The target is an acetyltransferase (GNAT) family protein from Bacillota.

Target sequence: MDVNILIAESKEASEINYILKSAFKKSFEKYRFCPAYEAEDRQISEWIIDSFAYKILVNGQLQGALFVVEKNKQECELSIIAINPEFQNMGIASKAIILVEQRHANTKIWTLQTPEKETGNMHLYEKLGYVKVGNEKVNEHLNLVNYRKEW

Starting nanobody, numbered sequentially along its chain: EVKLVESGGGLVQPGGSLRLSCAASGFTVSTMIMAWYRQTPGKQRDLVADIHPSGLTFYGDSVKGRFTISRDNTKNTVYLQMNSLKPEDTAVYYCTAIDMSKPSAFKGEESWGQGTQVTVSS

Backbone model:
């Protein structure tokens, strides 16, 4: 299984929206809040232009998306990672994160957030060297765990 | 630059009604997740209601059925209609916006108004 990343282009917003809708549908239903699910093509095109957006390819086919927001020269946030539900739990997300971290080699600090109820996500990030540094209540259904990785 | 200005707070008797307004500038309310929070002294802020770009709304359990959030896109304004007011609704009410201009799965940049006082007492 070959996992690669490529820079996303704004004209690919519709294809990326399909991945986001598929990957985050259950999250939106569960938490009643998910910007990655609620965004439409125009918003996603703007995200691609204004951030570091990546396609995740599995055996040459688009199966995921990953967005990075640069906070400053040394700090990035992994703000969205989405994998086609049919390809989840196959190590694709961890491989994609490693590749993105390598592409941003000058970044000293990585941050991310994940719902506390998503224990599989927390295990994934901790295995990659991320450490819990706090939490944050978003709404009645959603508490986020804050993660940080320093190089 | 996002700016939120609340109005419509005041003193009202139990059982009465108030309508809060939140006038927005620097963004379009229909593209944001707009919300009302409230805070009583010494307590944490509570979500009262929110309205999403799709029109989907959510209400806190204590206000469901009595409060209604709405928006008027032509005035770029969000409202909170508060009916059947109780003393326990006394709080400072804050309008908030979650800016979706940056990618995020579960968070956006929050902007807060200065708040408007609602007092429900005899």
């Amino acid at each position: 299984m070959d996992v690669n990343i490529l820079i996303a282009e704004s004209k690919e917003a519709s294809e990326i929206n399909y991945i986001l809708k598929s990957a985050f549908k259950k999250s939106f239903e569960k938490y009643r809040f998910c910007p990655a699910y609620e965004a439409e093509d125009r918003q996603i095109s703007e995200w691609i232009i204004d951030s570091f957006a990546y396609k995740i390819l599995v055996n040459g086919q688009l199966q995921g998306a990953l967005f990075v927001v640069e906070k400053n020269k040394q700090e990035c946030e992994l703000s969205i990672i989405a994998i086609n539900p049919e390809f989840q739990n196959m190590g694709i997300a961890s491989k994609a994160i490693i590749l993105v971290e390598q592409r941003h080699a000058n970044t000293k600090i990585w941050t991310l957030q994940t719902p506390e109820k998503e224990t599989g996500n927390m295990h994934l990030y901790e295995k990659l060297g991320y450490v819990k540094v706090g939490n944050e209540k978003v709404n009645e259904h959603l508490n986020l765990v804050n993660y940080r990785k320093e190089w | 630059e996002v700016k939120l200005v609340e109005s419509g707070g005041g003193l009202v008797q139990p059982g009465g009604s108030l309508r809060l307004s939140c006038a927005a500038s620097g963004f379009t309310v229909s593209t944001m997740i707009m919300a009302w929070y409230r805070q009583t002294p010494g307590k944490q802020r509570d979500l009262v209601a929110d309205i999403h770009p799709s029109g989907l709304t959510f209400y806190g359990d204590s206000v469901k059925g009595r409060f209604t959030i709405s928006r008027d896109n032509t005035k770029n304004t969000v409202y909170l209609q508060m009916n059947s007011l109780k003393p326990e609704d006394t709080a400072v009410y804050y309008c908030t916006a979650i800016d979706m201009s940056k990618p995020s799965a579960f968070k956006g940049e929050e902007s807060w108004g200065q708040g408007t006082q609602v007092t429900v007492s005899s």

Every structure and outcome here is computed rather than measured, with each effect found by comparing predicted interfaces.

## Step 1: F106Y and E110Q

What do F106Y and E110Q do to the binder's CDR3 loop? Computed binding holds level, so the starting design remains the parent, the one that edits build on. F106 sits among the target's F24, S27, Y31, C34, P115, L142 and L144. Of these, tyrosine keeps F24, P115 and L144, which may be enough. Binder position 110 has no consistent partner either way.

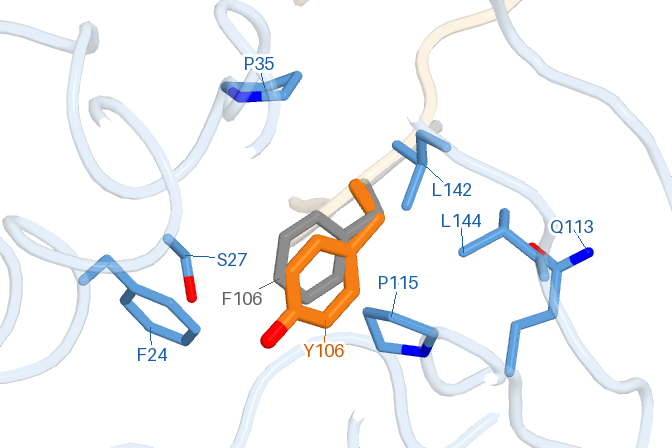
F106Y, with the old side chain gray, the new one orange, and target residues including F24, P115 and L144 blue. These views use one predicted model apiece and draw its polar contacts as dashes; a bond that most other predictions lack is treated as absent in the text.

## Step 2: P103G and A105R

How does CDR3 respond to P103G with A105R? Computed binding goes down sharply. P103 rests against the target's W47, S51, F67, V69 and I80, A105 lies against target F24, and both backbones hydrogen-bond to target S79. The variant cannot be placed reliably. Glycine may give up packing, or arginine may crowd a tight spot.

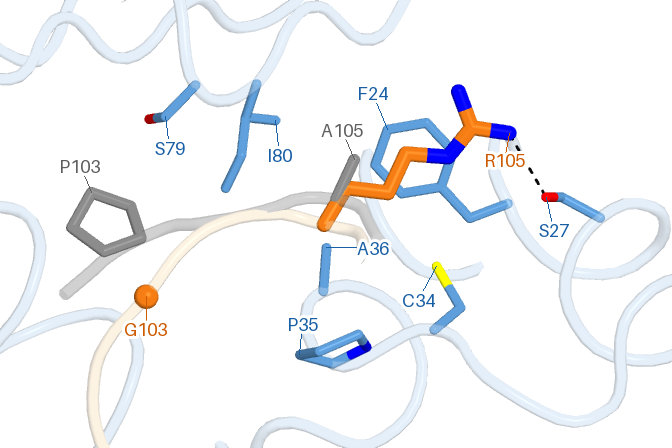
P103G and A105R near target F24, S79 and I80.

## Step 3: H52Y and P103L

What about H52Y in CDR2 together with P103L? The pair comes out far behind in the prediction. In the parent, H52 hydrogen-bonds to target E38, while P103 fills the greasy patch around target W47. Both replacements are bulkier, but with no dependable structure for the variant, neither can be singled out.

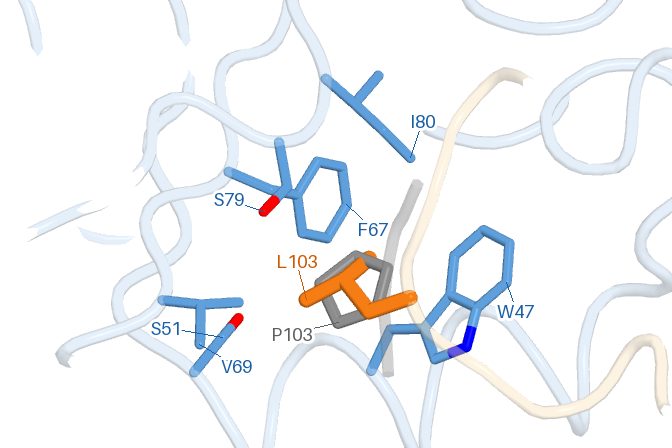
P103L beside target W47, F67, V69 and I80.

## Step 4: A105L and K107V

Does a more hydrophobic CDR3, through A105L and K107V, suit the target? Computed binding falls a long way. The parent's K107 forms a salt bridge with target E136, which valine cannot make, and leucine needs more room than alanine beside target F24. Either could matter, as the variant's placement is uncertain.

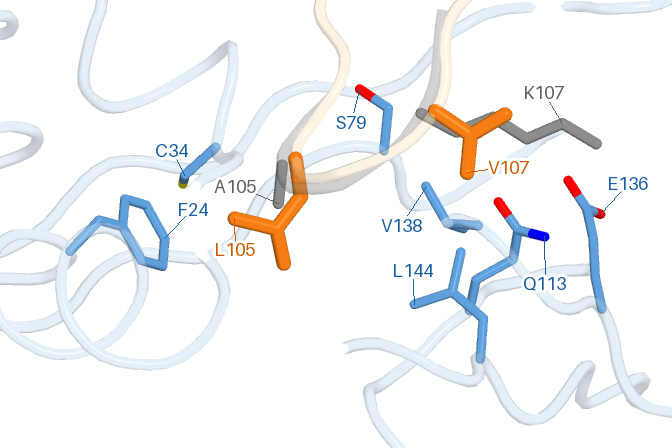
A105L and K107V with target F24, S79 and E136.

## Step 5: F58W

What does a larger ring in CDR2, F58W, change? The prediction is about even, and the parent stays. F58 leans on target R32, whereas tryptophan finds no lasting contact. That suggests this interaction contributes little.

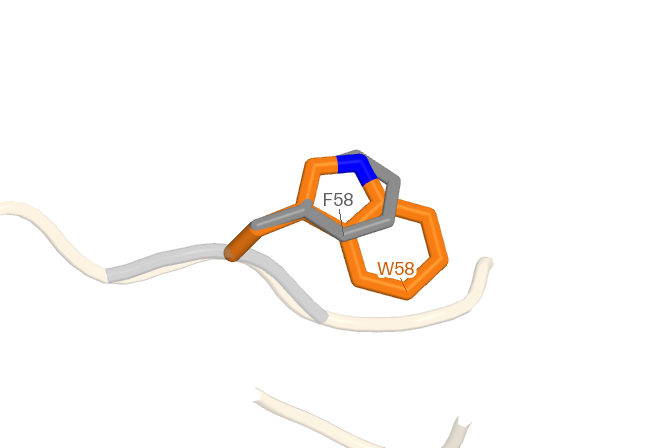
F58W, with the old binder laid onto the new pose and no target residue near enough to draw.

## Step 6: E110R

What happens when E110R reverses a charge in CDR3? Computed binding goes up, and this design becomes the parent. Glutamate had no regular partner, and arginine only grazes target V138. New contacts appear in the binder's framework: Y37 hydrogen-bonds to the backbone of target V138, D46 forms a salt bridge with target K137, and L47 meets target N139. The positive charge may help the binder settle against a site rich in glutamates.

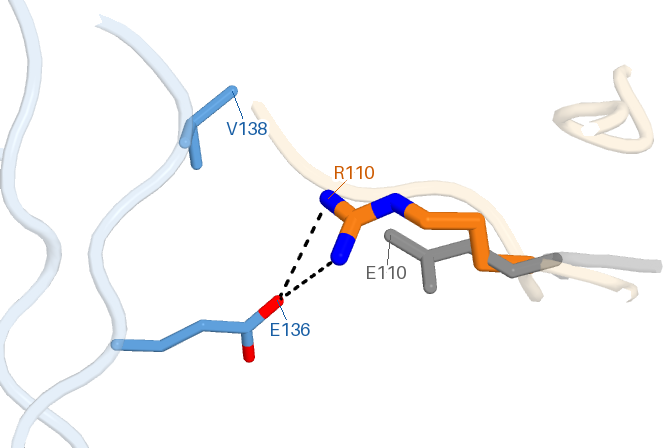
E110R near target E136 and V138.

## Step 7: F58H and P103L

How does P103L fare alongside F58H? This design lands well behind the parent in the prediction. The parent's F58 touches target F28 and R32, and its P103 occupies the target's W47 patch, but the variant has no trustworthy arrangement. Leucine at 103 is shared with step 3, making it the likelier cause, though it has not been isolated.

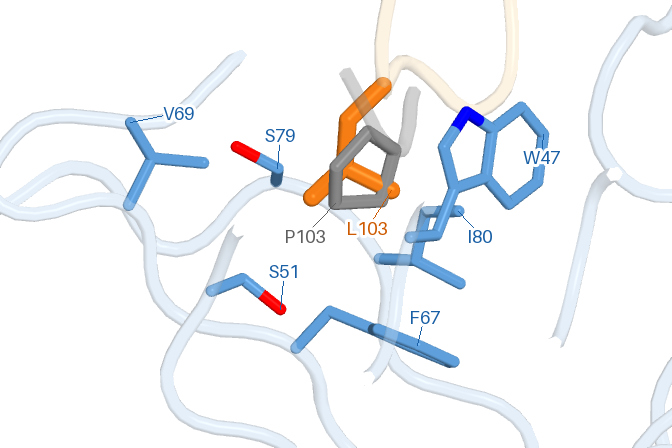
P103L among target W47, S51, F67 and I80.

## Step 8: I33L and P103V

And if P103V is paired with I33L in CDR1? The pair comes out ahead in the prediction, and both edits pass into the parent. Valine keeps the target's W47, F67, V69 and I80, while giving up S51 and the hydrogen bond to S79. I33 lay against target F33, whereas L33 just brushes target E38.

The framework contacts from step 6 disappear. Instead, binder H52 and S54 engage target E40, and binder R45 gains a backbone hydrogen bond to target R32. Compact valine seems to fit, but this step cannot say which edit earns the gain.

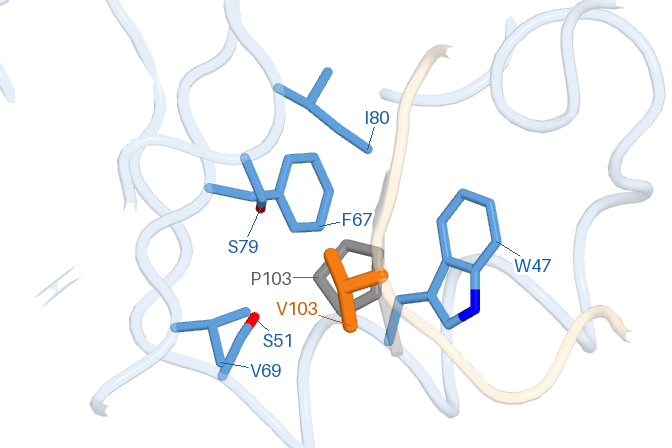
P103V against target W47, F67, V69 and I80.

## Step 9: P53Y

What comes of P53Y in CDR2? Computed binding drops steeply. Proline hardly reaches target Q43, while tyrosine lies against it and adds a hydrogen bond. However, binder S54 and L56 both lose their hold on target E40. Proline may be keeping the loop in the shape its neighbors need.

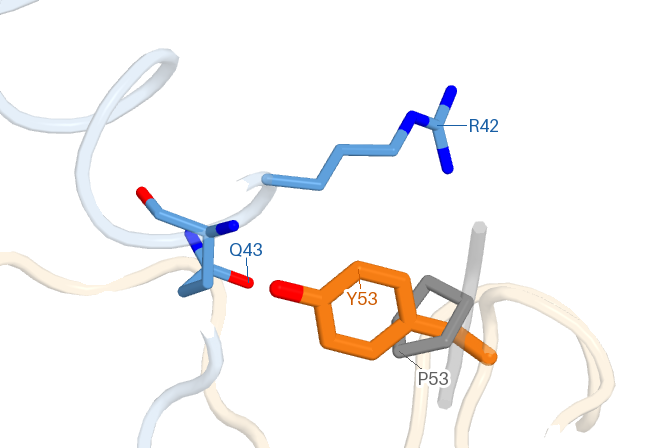
P53Y next to target R42 and Q43.

## Step 10: P53H and S54W

How does the same loop take P53H with S54W? The variant comes out far behind in the prediction. The parent's S54 hydrogen-bonds to target E40 and touches target R42. No reliable complex emerges, but replacing a rigid proline and a small polar serine with aromatic rings plausibly disrupts that fit.

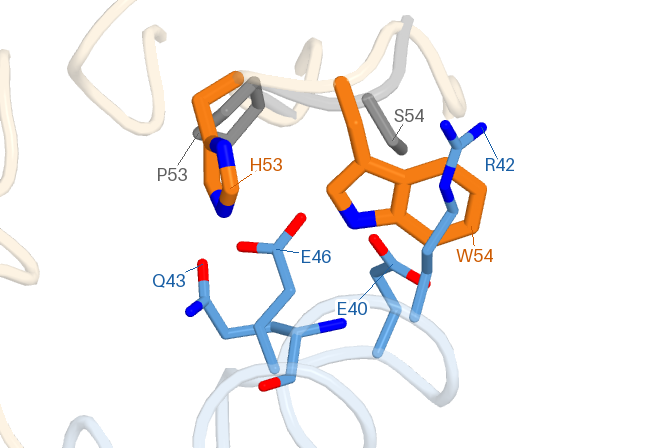
P53H and S54W laid onto the earlier design's pose, near target E40, R42, Q43 and E46.

## Step 11: F106T

Can F106T put threonine in place of the ring in CDR3? Computed binding goes down heavily. F106 spans a largely hydrophobic pocket that includes the target's F24, Y31, P115 and L144. The variant's position is unresolved, but threonine is probably too short to fill a space where phenylalanine and tyrosine both fit.

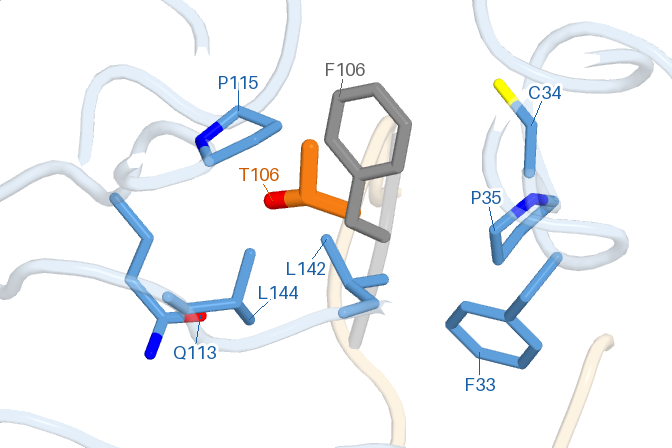
F106T with target C34, P115, L142 and L144.

## Step 12: G108K

What if G108K adds a side chain farther along CDR3? The design trails by a wide margin in the prediction. G108 makes only glancing contact with target F33 and V138, and the lysine variant has no credible placement. Those faint contacts do not explain the loss, though the loop may need glycine's small size or flexibility.

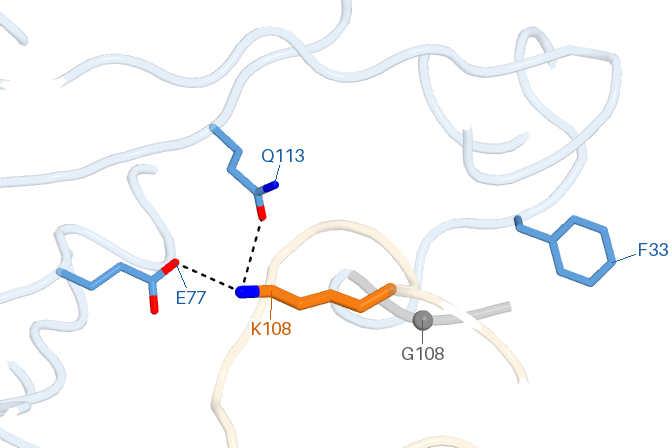
G108K near target F33, E77 and Q113.

## Step 13: S54Q

Does a longer polar side chain, S54Q, suit CDR2? Computed binding goes down by a lot. Like serine, glutamine hydrogen-bonds to target E40 and touches target R42. Binder L56 loses target E40, while binder A105 regains its backbone bond to target S79. These modest changes leave so large a drop unexplained.

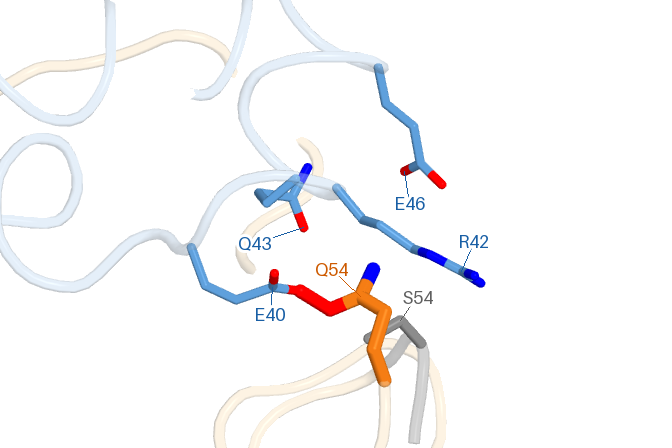
S54Q beside target E40 and R42.

## Step 14: A105I

What does A105I do on its own? It falls far behind the parent in the prediction. Alanine's methyl group tucks against target F24, and with isoleucine the binder cannot be positioned with confidence. Together with the arginine and leucine variants, this suggests there is room only for a small side chain.

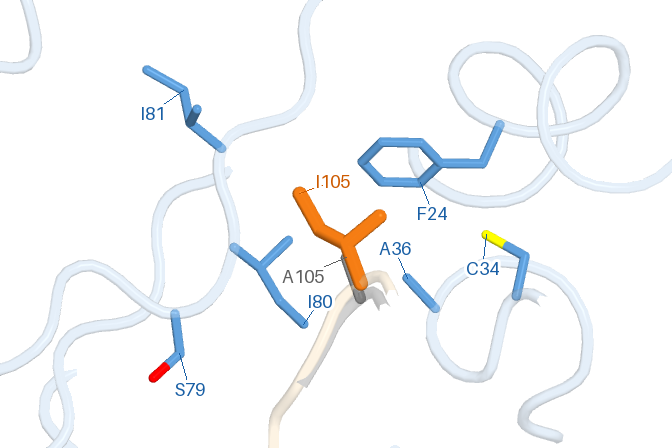
A105I among target F24, A36, S79 and I80.

## Step 15: V103P

What happens when V103P returns proline to CDR3? Computed binding goes up, giving a new parent. Proline keeps valine's hydrophobic partners and recovers target S51 and the backbone hydrogen bond to target S79. Binder A105 also bonds to that serine's backbone, and binder S104 meets target P35. Proline's ring probably holds the loop in a shape suited to these bonds.

This design differs from the step 6 parent only by I33L, so the gain in step 8 appears to belong to leucine, although its own contacts do not show why.

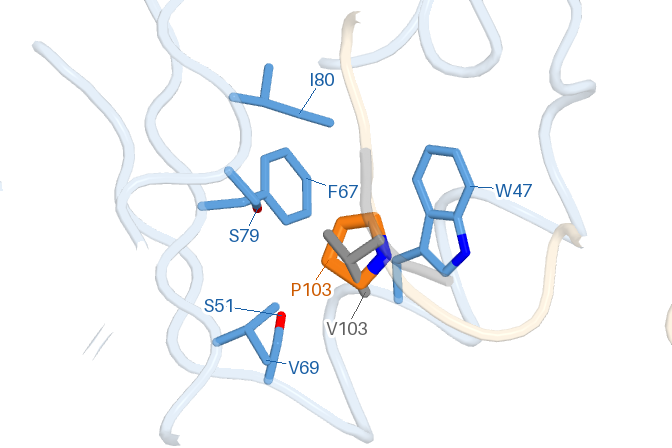
V103P with target W47, S51, F67 and S79.

## Step 16: H52R

How does H52R, a positive charge facing target glutamates, play out? It comes out well behind in the prediction. Histidine rests on target E40, while arginine forms a salt bridge with target E38 and the binder shifts. Contacts appear elsewhere, but binder S54 and L56 let go of target E40, and S54 also leaves target R42. The bridge seems to cost CDR2 its seat.

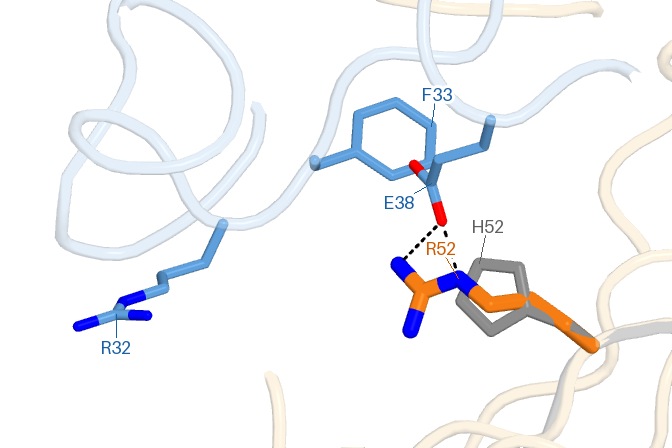
H52R near target R32, F33 and E38, with the old binder laid onto the new pose.

## Step 17: H52K

Is the slimmer lysine of H52K any different? Computed binding again goes down sharply. Lysine also trades target E40 for a salt bridge with target E38. Binder S54 loses its packing against target R42, as does binder M100 against target Q43 and W47. Once more, a charge pair apparently fails to repay the disturbance around it.

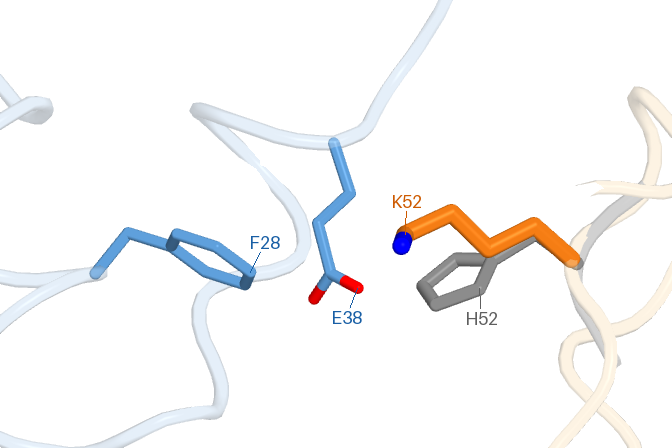
H52K near target F28 and E38, with the old binder laid onto the new pose.

## Step 18: K107F

What does trading a charge for a ring, K107F, do in CDR3? The edit ends up far behind in the prediction. In this parent, K107 forms a salt bridge with target E77, despite the like charge of target K71 nearby. Phenylalanine lies against target E136 and L144 instead. Binder S54 also loses target E40 and R42, and binder M100 its packing with target W47, so the cost may extend beyond the missing bridge.

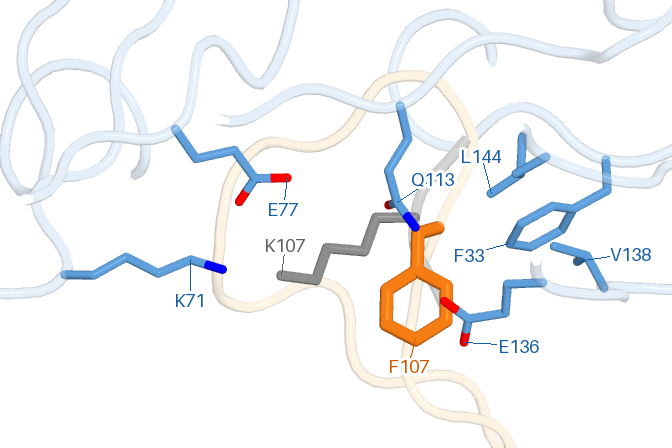
K107F among target K71, E77, E136 and L144.

## What this target wants

The best design is the parent from step 15, which carries I33L and E110R. Its computed binding is far above that of the starting nanobody, and its interface is predicted with confidence.

Final sequence: EVKLVESGGGLVQPGGSLRLSCAASGFTVSTMLMAWYRQTPGKQRDLVADIHPSGLTFYGDSVKGRFTISRDNTKNTVYLQMNSLKPEDTAVYYCTAIDMSKPSAFKGERSWGQGTQVTVSS

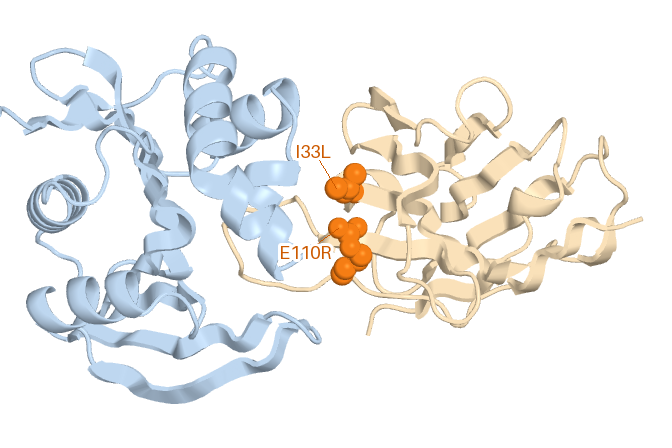
The final complex, with the target pale blue, the binder pale orange, and the changed side chains L33 and R110 as orange spheres.

The predictions favor a binder whose CDR3 carries most of the interface. They prefer proline at 103 against the target's W47, F67, V69 and I80, with valine a lesser substitute. A small alanine at 105 suits target F24, and an aromatic ring at 106 suits the pocket around target P115 and L144. Binder I98 and M100 add hydrophobic packing, while the backbone of 103 to 105 hydrogen-bonds to target S79 and A36.

Around that core, the predictions favor lysine at 107 near target E77, glycine at 108, and leucine at 33. They also favor arginine at 110, which in the final model lies against target F33 and pairs with target E38. CDR2 does best with H52, P53, S54 and L56 kept together by target E40.

The predictions argue against bulk at binder positions 53, 54, 105 and 108, long positive side chains at 52, losing the ring at 106 or the charge at 107, and probably leucine at 103. A new hydrogen bond or salt bridge is worth weighing against whatever its neighbors give up.